Designing a minibinder against a Prevotella RagB/SusD family protein

The target is a RagB/SusD family nutrient uptake outer membrane protein from Prevotella sp.

Target sequence: MYSAIKDYNIFISSAQNYGNANADSKADADLYAGEALCFRAYSYMELVRHFAKAYNAATASSDLGVPLVIAYNQLEKPHRATVAKVYEQIKADLDQAASLGIADKKGKLRSELVTADVLNMLYARYYLDTKNNEKAAEYAEKVINSEAEYVVSSNADYK

Starting binder sequence: MTELEKKLMMLQFEHAFVLLEYGLGKRFLKMMPDHERYIKFKKERAEELISLDKAMEEVERKMQ

Predicted starting complex, target first:
């Protein structure tokens, strides 16, 4: 899982550098960085759920989570961050993905594209994990009420 | 829900996730076509999708 996270860190950095150097491509580069941020957020949600205590508001700031590796060239693993810090990073990644254009990106579900529906499902899971059921329901409703079409893959180019 | 139905749902979720990663790899390669890490990333995700397609077909066959 950390091998995939290192790929996402490289993708985020590479996309942002490319967009800064190539103004005509900046909007697309921002979306691609946002997609990778969604993958990193999901990966850290999986890591913290499997290898740390469940979020508890009273103890999360002292409960040990997992190491956070978020720089593209980071060679050393830090000590384990707290559960609270891991979830703070997850939220920061989702918020940054939203600001890079994913929050307004429409498209088909079960496609090759990370969209607002994917982001909203990740927010719903984040809020469920952090015990905010009202916010979790709010974001789940956004997905349910969306106009997105489901894709039936029949002729995918990876074959 | 049956055990086979649970397994199929898990495979479908994994396939959906890997398909998103594969798509990201394609989009990065459109920007940077010679980037060796993106080429490897895309190739590995394509191979995983093929493996997942086979696994889902096997489970679906058992459910008939």
């Amino acid at each position: 899982m950390y091998s995939a996270i290192k790929d996402y860190n490289i993708f985020i950095s590479s996309a942002q550098n490319y967009g800064n150097a190539n103004a005509d491509s900046k909007a697309d580069a921002d979306l691609y960085a946002g997609e990778a941020l969604c993958f990193r957020a999901y990966s850290y949600m999986e890591l913290v759920r499997h290898f740390a205590k469940a979020y508890n508001a009273a103890t999360a700031s002292s409960d040990l989570g997992v190491p956070l590796v978020i720089a593209y060239n980071q060679l050393e693993k830090p000590h384990r961050a707290t559960v609270a810090k891991v979830y703070e990073q997850i939220k920061a990644d989702l918020d940054q993905a939203a600001s890079l254009g994913i929050a307004d990106k429409k498209g088909k579900l079960r496609s090759e594209l990370v969209t607002a529906d994917v982001l909203n499902m990740l927010y719903a899971r984040y809020y469920l994990d952090t015990k905010n059921n009202e916010k979790a329901a709010e974001y789940a409703e956004k997905v349910i009420n969306s106009e997105a079409e489901y894709v039936v893959s029949s002729n995918a180019d990876y074959k | 829900m049956t055990e086979l139905e649970k397994k199929l749902m898990m495979l479908q979720f994994e396939h959906a996730f890997v398909l998103l990663e594969y798509g990201l790899g394609k989009r990065f390669l459109k920007m940077m076509p010679d980037h060796e890490r993106y080429i490897k990333f895309k190739k590995e995700r394509a191979e995983e999708l093929i493996s997942l397609d086979k696994a889902m077909e096997e489970v679906e066959r058992k459910m008939q």

All structures and binding effects described here come from computation, not from experiment.

The first variant, F17K, is predicted to be very harmful. The binder's F17, in helix 1, lies against the target's F39 and Y42, whereas lysine keeps only Y42. Farther along the helix, L19, Y22 and L24 also lose contacts with the target. A flexible, charged side chain is probably a poor substitute for a ring on this aromatic surface, and the starting design remains the parent sequence.

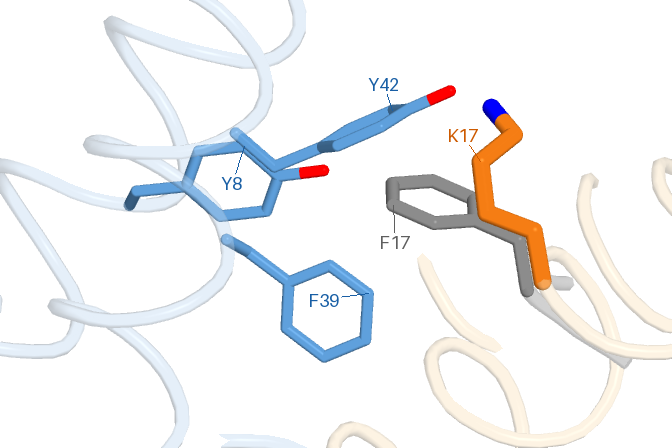
F17K beside the target's Y8, F39 and Y42, with the old side chain in gray, the new one in orange and target residues in blue. Here and below, any dashes link polar atoms that lie close in one sampled model; the text follows the consensus of the predictions, so the two can differ.

G25A, also in helix 1, is predicted to be helpful and is carried forward. Neither glycine nor alanine touches the target consistently. Elsewhere the binder's H35 gains a hydrogen bond to the target's S14 while Y38 loses one, and the binder's L24 and F28 lose contact with the target's F11. These shifts do not explain the gain. Alanine favors a helix more than glycine does, so it may steady this stretch of the binder.

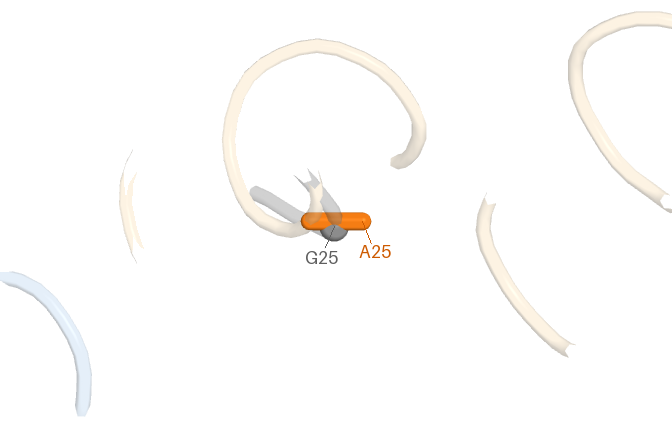
G25A, with no target residue near enough to be drawn.

On this new parent sequence, R37Y is predicted to do substantial harm and is dropped. The arginine, in helix 2, forms a salt bridge with the target's D7 and rests against I10. Tyrosine touches both and hydrogen-bonds to D7, and the binder's R45 takes up a salt bridge with that aspartate. Despite other gains around the target's F11, the binder's H35 loses its bond to the target's S14, and F41 loses the target's Y8. The rigid ring may nudge its neighbors out of position, though the contacts give no clear cause.

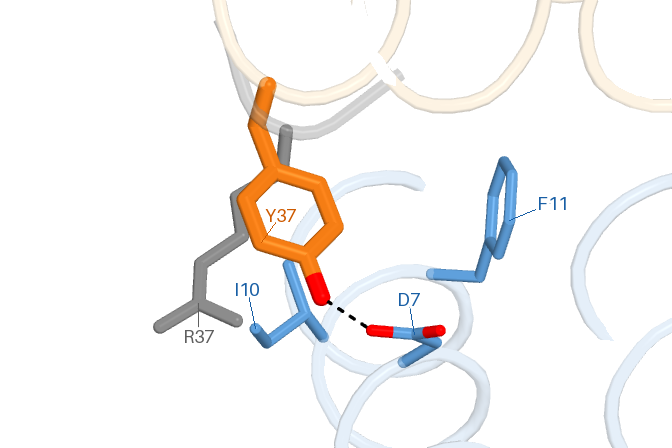
R37Y with the target's D7, I10 and F11.

R27Y is predicted to be severely harmful. In the parent sequence this helix 1 arginine lies along the target's Y32 and L113, forms a salt bridge with E35 and donates a hydrogen bond to the backbone of E112. With tyrosine, the binder cannot be placed reliably on the target, so there are no new contacts to inspect. A ring offers nonpolar surface but presumably cannot replace the charged tip.

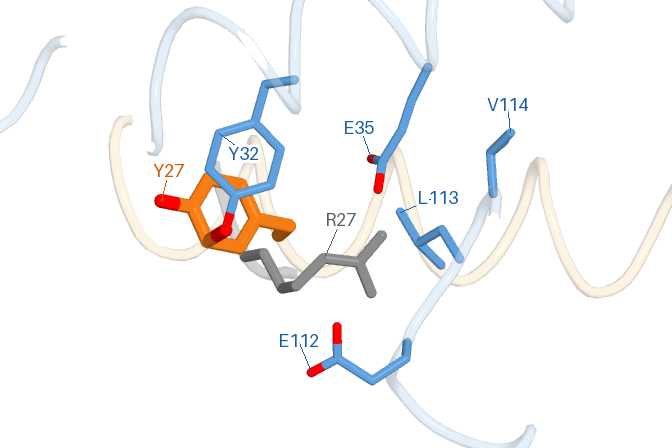
R27Y among the target's Y32, E35, E112, L113 and V114.

Serine at the same position, R27S, is also predicted to be very harmful, and again the binding arrangement is uncertain. Serine can form hydrogen bonds, but it is probably too short to reach the arginine's partners or cover the target's Y32 and L113.

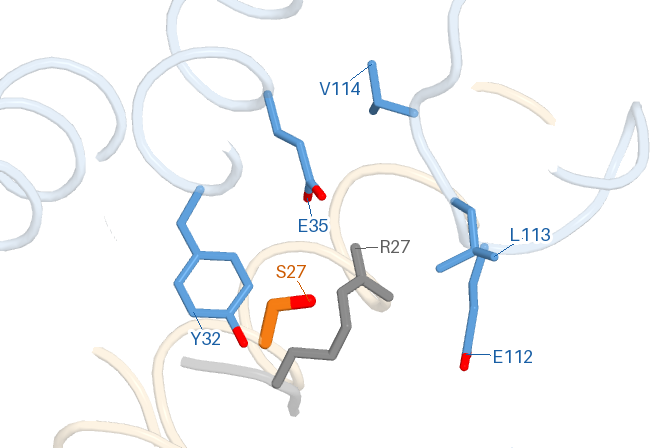
R27S at the site formed by the target's Y32, E35, E112, L113 and V114.

For R27E, the prediction is likewise one of great harm, with no dependable model of the complex. Glutamate would bring a negative charge toward the target's E35. Since the neutral replacements also fare badly, the likeliest common cause is the loss of arginine's combined reach, charge and hydrogen bonding. R27 stays.

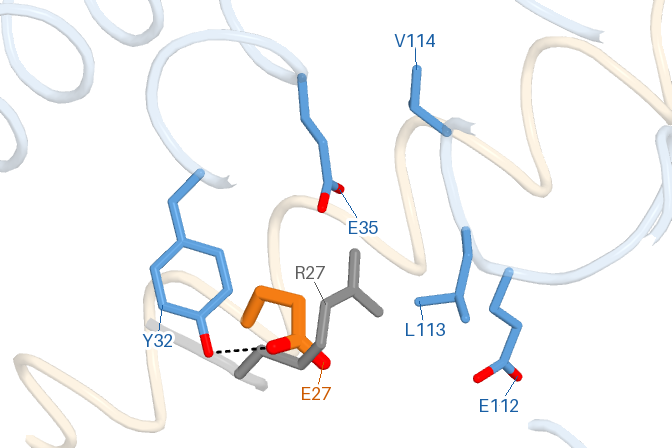
R27E and the target's Y32, E35, E112, L113 and V114.

R45M, in helix 2, is predicted to be strongly harmful and is not kept. The arginine only grazes the target's A4 and Y8, and methionine has no lasting contact. The binder's F41 loses the target's Y8, while L24 and M31 gain contacts with the target's F11 and Y18, respectively. So small a rearrangement hardly accounts for the effect. The positive charge may be useful near the target's D7, but that is conjecture.

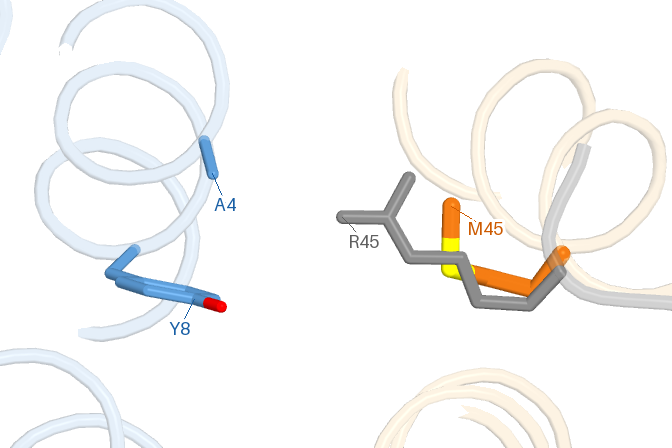
R45M near the target's A4 and Y8.

Although chemically conservative, L49I is predicted to be very harmful. The helix 2 leucine sits against the target's Y158, whereas isoleucine only brushes Y158 and N155. The binder's H15 and Y22 lose their hydrogen bonds to the target's Y158 and D157, and L19 loses the target's E112. Branching closer to the backbone may spoil the fit against the tyrosine and loosen the hold on the surrounding loops. Leucine is retained.

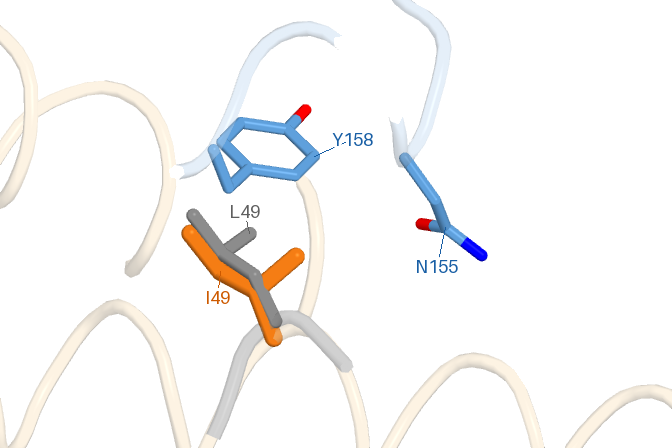
L49I with the target's N155 and Y158.

R37L is predicted to be harmless, with no clear benefit, so the parent sequence keeps arginine. Leucine gives up the salt bridge to the target's D7 and instead lies against D7, I10 and F11. The salt bridge therefore appears dispensable, and the trouble with tyrosine here is more likely its size or shape than its lack of charge.

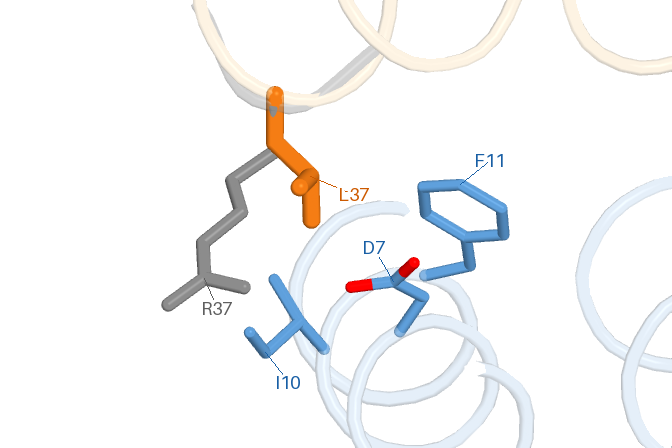
R37L beside the target's D7, I10 and F11.

The charge reversal E21R is predicted to be highly harmful and is discarded. This helix 1 glutamate hydrogen-bonds to the target's Y8 and nestles against Y8 and F39. With arginine, no trustworthy placement of the binder emerges. The longer side chain cannot accept a hydrogen bond from the tyrosine hydroxyl and may also crowd the two rings.

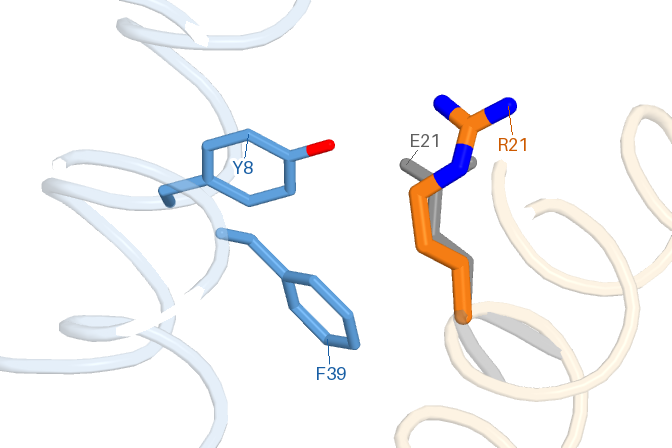
E21R with the target's Y8 and F39.

The combined variant H35W/F41Y/L49F is predicted to be very harmful. In the parent sequence, H35 in the loop between the helices hydrogen-bonds to the target's S14. In helix 2, F41 covers the target's D7, Y8 and F11, and L49 meets Y158. The variant's position on the target is unresolved. Every replacement is larger, which suggests crowding, but no single one can be blamed and none is kept.

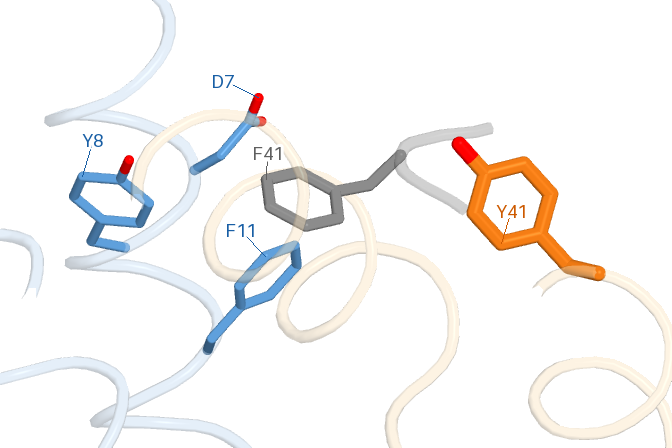
F41Y near the target's D7, Y8 and F11, with the variant laid onto the pose of the parent sequence.

Y38F is predicted to be helpful and joins G25A in the parent sequence. The helix 2 tyrosine touches the target's F11 but has lacked its hydrogen bond to S14 since G25A. Phenylalanine contacts both I10 and F11. The binder's L24 and F28 also regain the target's F11, although H35 loses its bond to the target's S14. Removing a hydroxyl with no steady partner on the target plausibly lets this nonpolar cluster close more snugly.

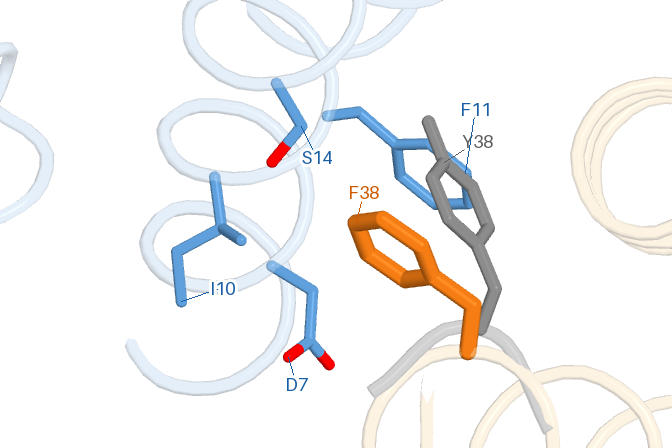
Y38F among the target's D7, I10, F11 and S14.

Together, Q12E/F38M/D53E are predicted to be helpful, and all three are carried forward. Position 12, in helix 1, has no persistent target contact with either side chain. M38 keeps the target's F11 but lets go of I10. In helix 2, E53 preserves the aspartate's hydrogen bond to the target's Y158, and adds contact with that ring and a salt bridge to K159, both of which D53 had in the starting design. The binder's loop draws in, with M32 touching the target's S14 and H35 engaging S14 and F11, while the binder's E21, L24 and F28 shed some contact. Glutamate's extra reach may help, but the gain cannot be assigned to any one change.

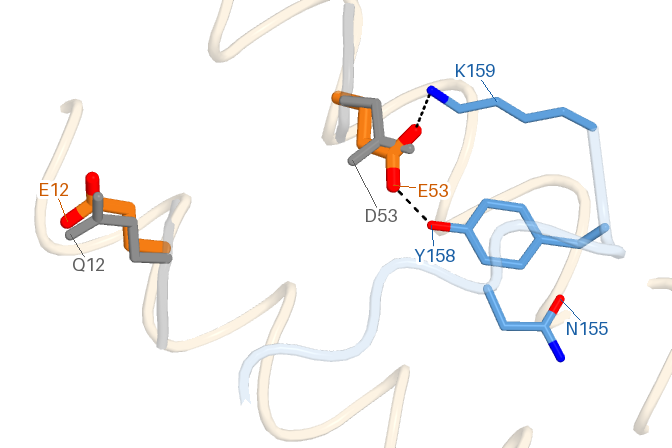
D53E and Q12E, with the target's N155, Y158 and K159.

F28E is predicted to cause severe harm and is left out. The helix 1 phenylalanine fills a space bordered by the target's F11, A15 and Y32, and the glutamate variant yields no credible bound structure. It probably pays both for removing a ring and for bringing a charge into nonpolar surroundings.

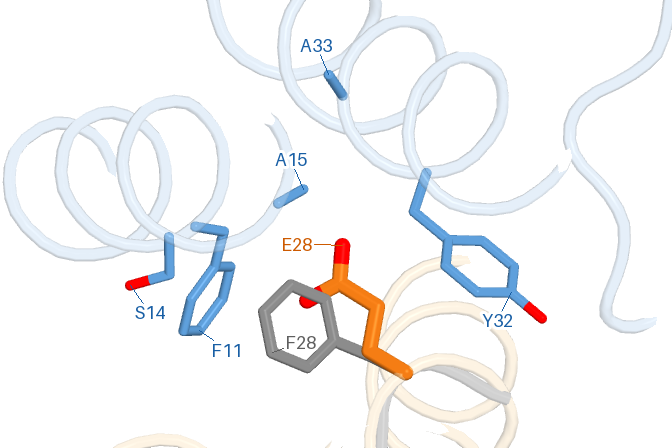
F28E with the target's F11, S14, A15, Y32 and A33.

H15M, in helix 1, is predicted to be harmless, leaving the parent sequence as it is. The histidine, which hydrogen-bonds to the target's Y158 in the starting design, by now only skims it, and methionine does the same. The binder's A46 picks up contact with that tyrosine without evident benefit. The position seems peripheral in this background.

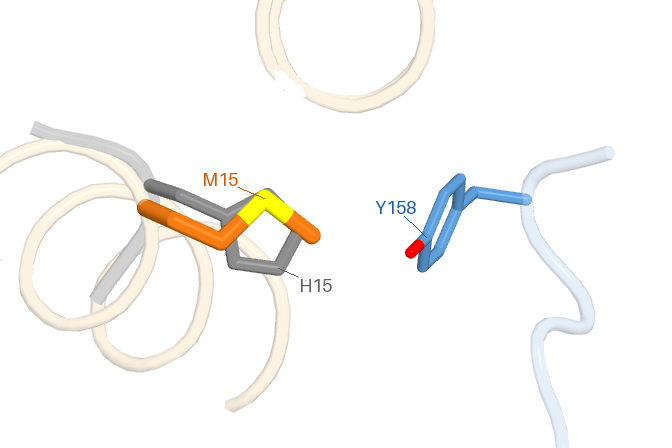
H15M beside the target's Y158.

The prediction for K26G is that it is harmless, though no better, and it is not adopted. The helix 1 lysine forms salt bridges with the target's E112 and D157, and glycine makes no sustained contact. These charge pairs may be exposed enough that water competes well for them. The contrast with the binder's neighboring R27 shows that a salt bridge in a model says little by itself about a residue's importance.

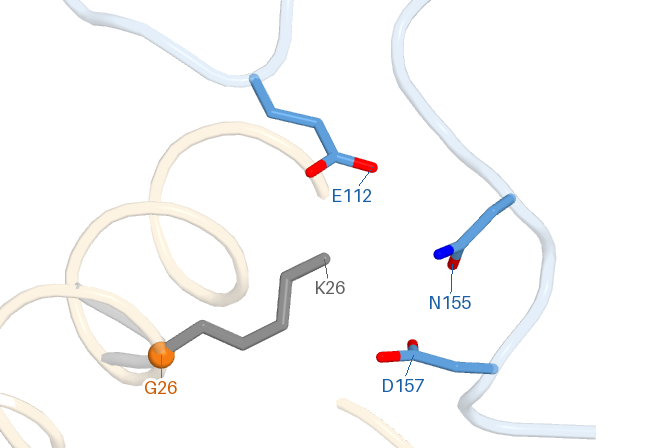
K26G near the target's E112, N155 and D157.

F41H is predicted to make little difference and is not taken up. Phenylalanine spans the target's D7, Y8 and F11, while histidine keeps only F11. The binder's F28 loses the target's Y32, but E44 is no longer close to the like-charged D7 of the target, which may offset the losses. A smaller, more polar ring appears to suffice here.

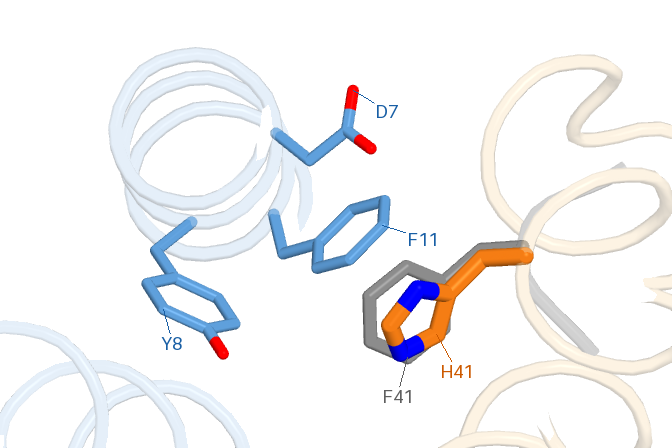
F41H with the target's D7, Y8 and F11.

M31Q, near the end of helix 1, is predicted to be harmless without being helpful, so methionine stays. Methionine contacts the target's Y18, A29 and Y32. Glutamine loses A29 but keeps both tyrosines, and its backbone hydrogen-bonds to Y18. The binder's R27 and M32 gain interactions with the target's Y32, while F28 trades the target's A15 for S14 and M32 loses S14. A similarly long, unbranched side chain probably covers the rings about as well.

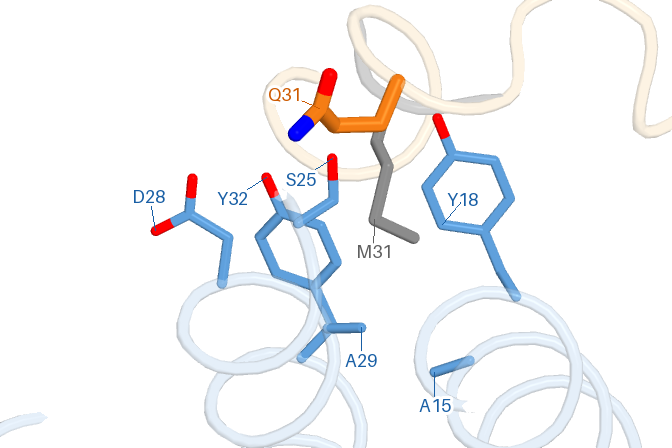
M31Q among the target's A15, Y18, S25, D28, A29 and Y32.

The best design overall carries Q12E/G25A/Y38M/D53E relative to the start. It is predicted to be far better than the starting design, and its interface is modelled with confidence.

Final binder sequence: MTELEKKLMMLEFEHAFVLLEYGLAKRFLKMMPDHERMIKFKKERAEELISLEKAMEEVERKMQ

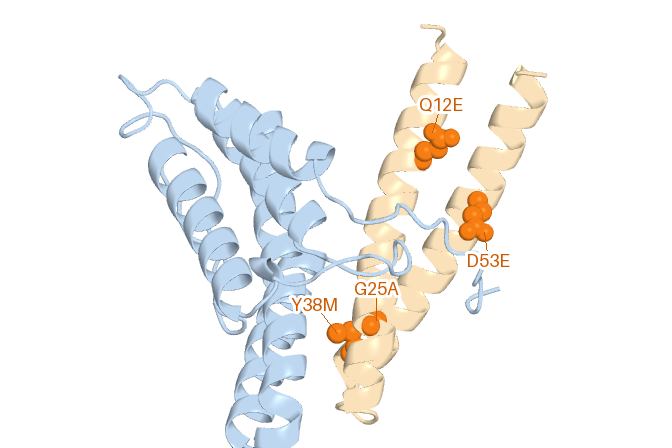
The final complex, with the target in pale blue, the binder in pale orange and side chains that differ from the start as orange spheres.

For this target, the predictions favor a binder whose first helix presents nonpolar side chains to an aromatic surface, with a few well-placed polar groups among them. They favor phenylalanine at binder position 17 against the target's F39 and Y42, and at 28 against its F11, A15 and Y32. Arginine at 27 is preferred for reaching the target's E35 and the backbone of E112, and glutamate at 21 for the target's Y8. The binder's L20 and L24 also make broad contact, though neither was varied. Behind the interface, alanine is favored over glycine at 25.

In the second helix, the predictions favor a nonpolar side chain at 38 against the target's F11, leucine at 49 against its Y158, and keeping arginine at 45. An acidic residue at 53 suits the target's Y158 and K159, although glutamate was only tested alongside other changes. Binder positions 15, 26, 31, 37 and 41 each tolerate at least one substitution. The predictions argue against charges at 17 or 28, replacing R27, reversing the charge at 21, tyrosine at 37, isoleucine at 49, and enlarging 35, 41 and 49 together.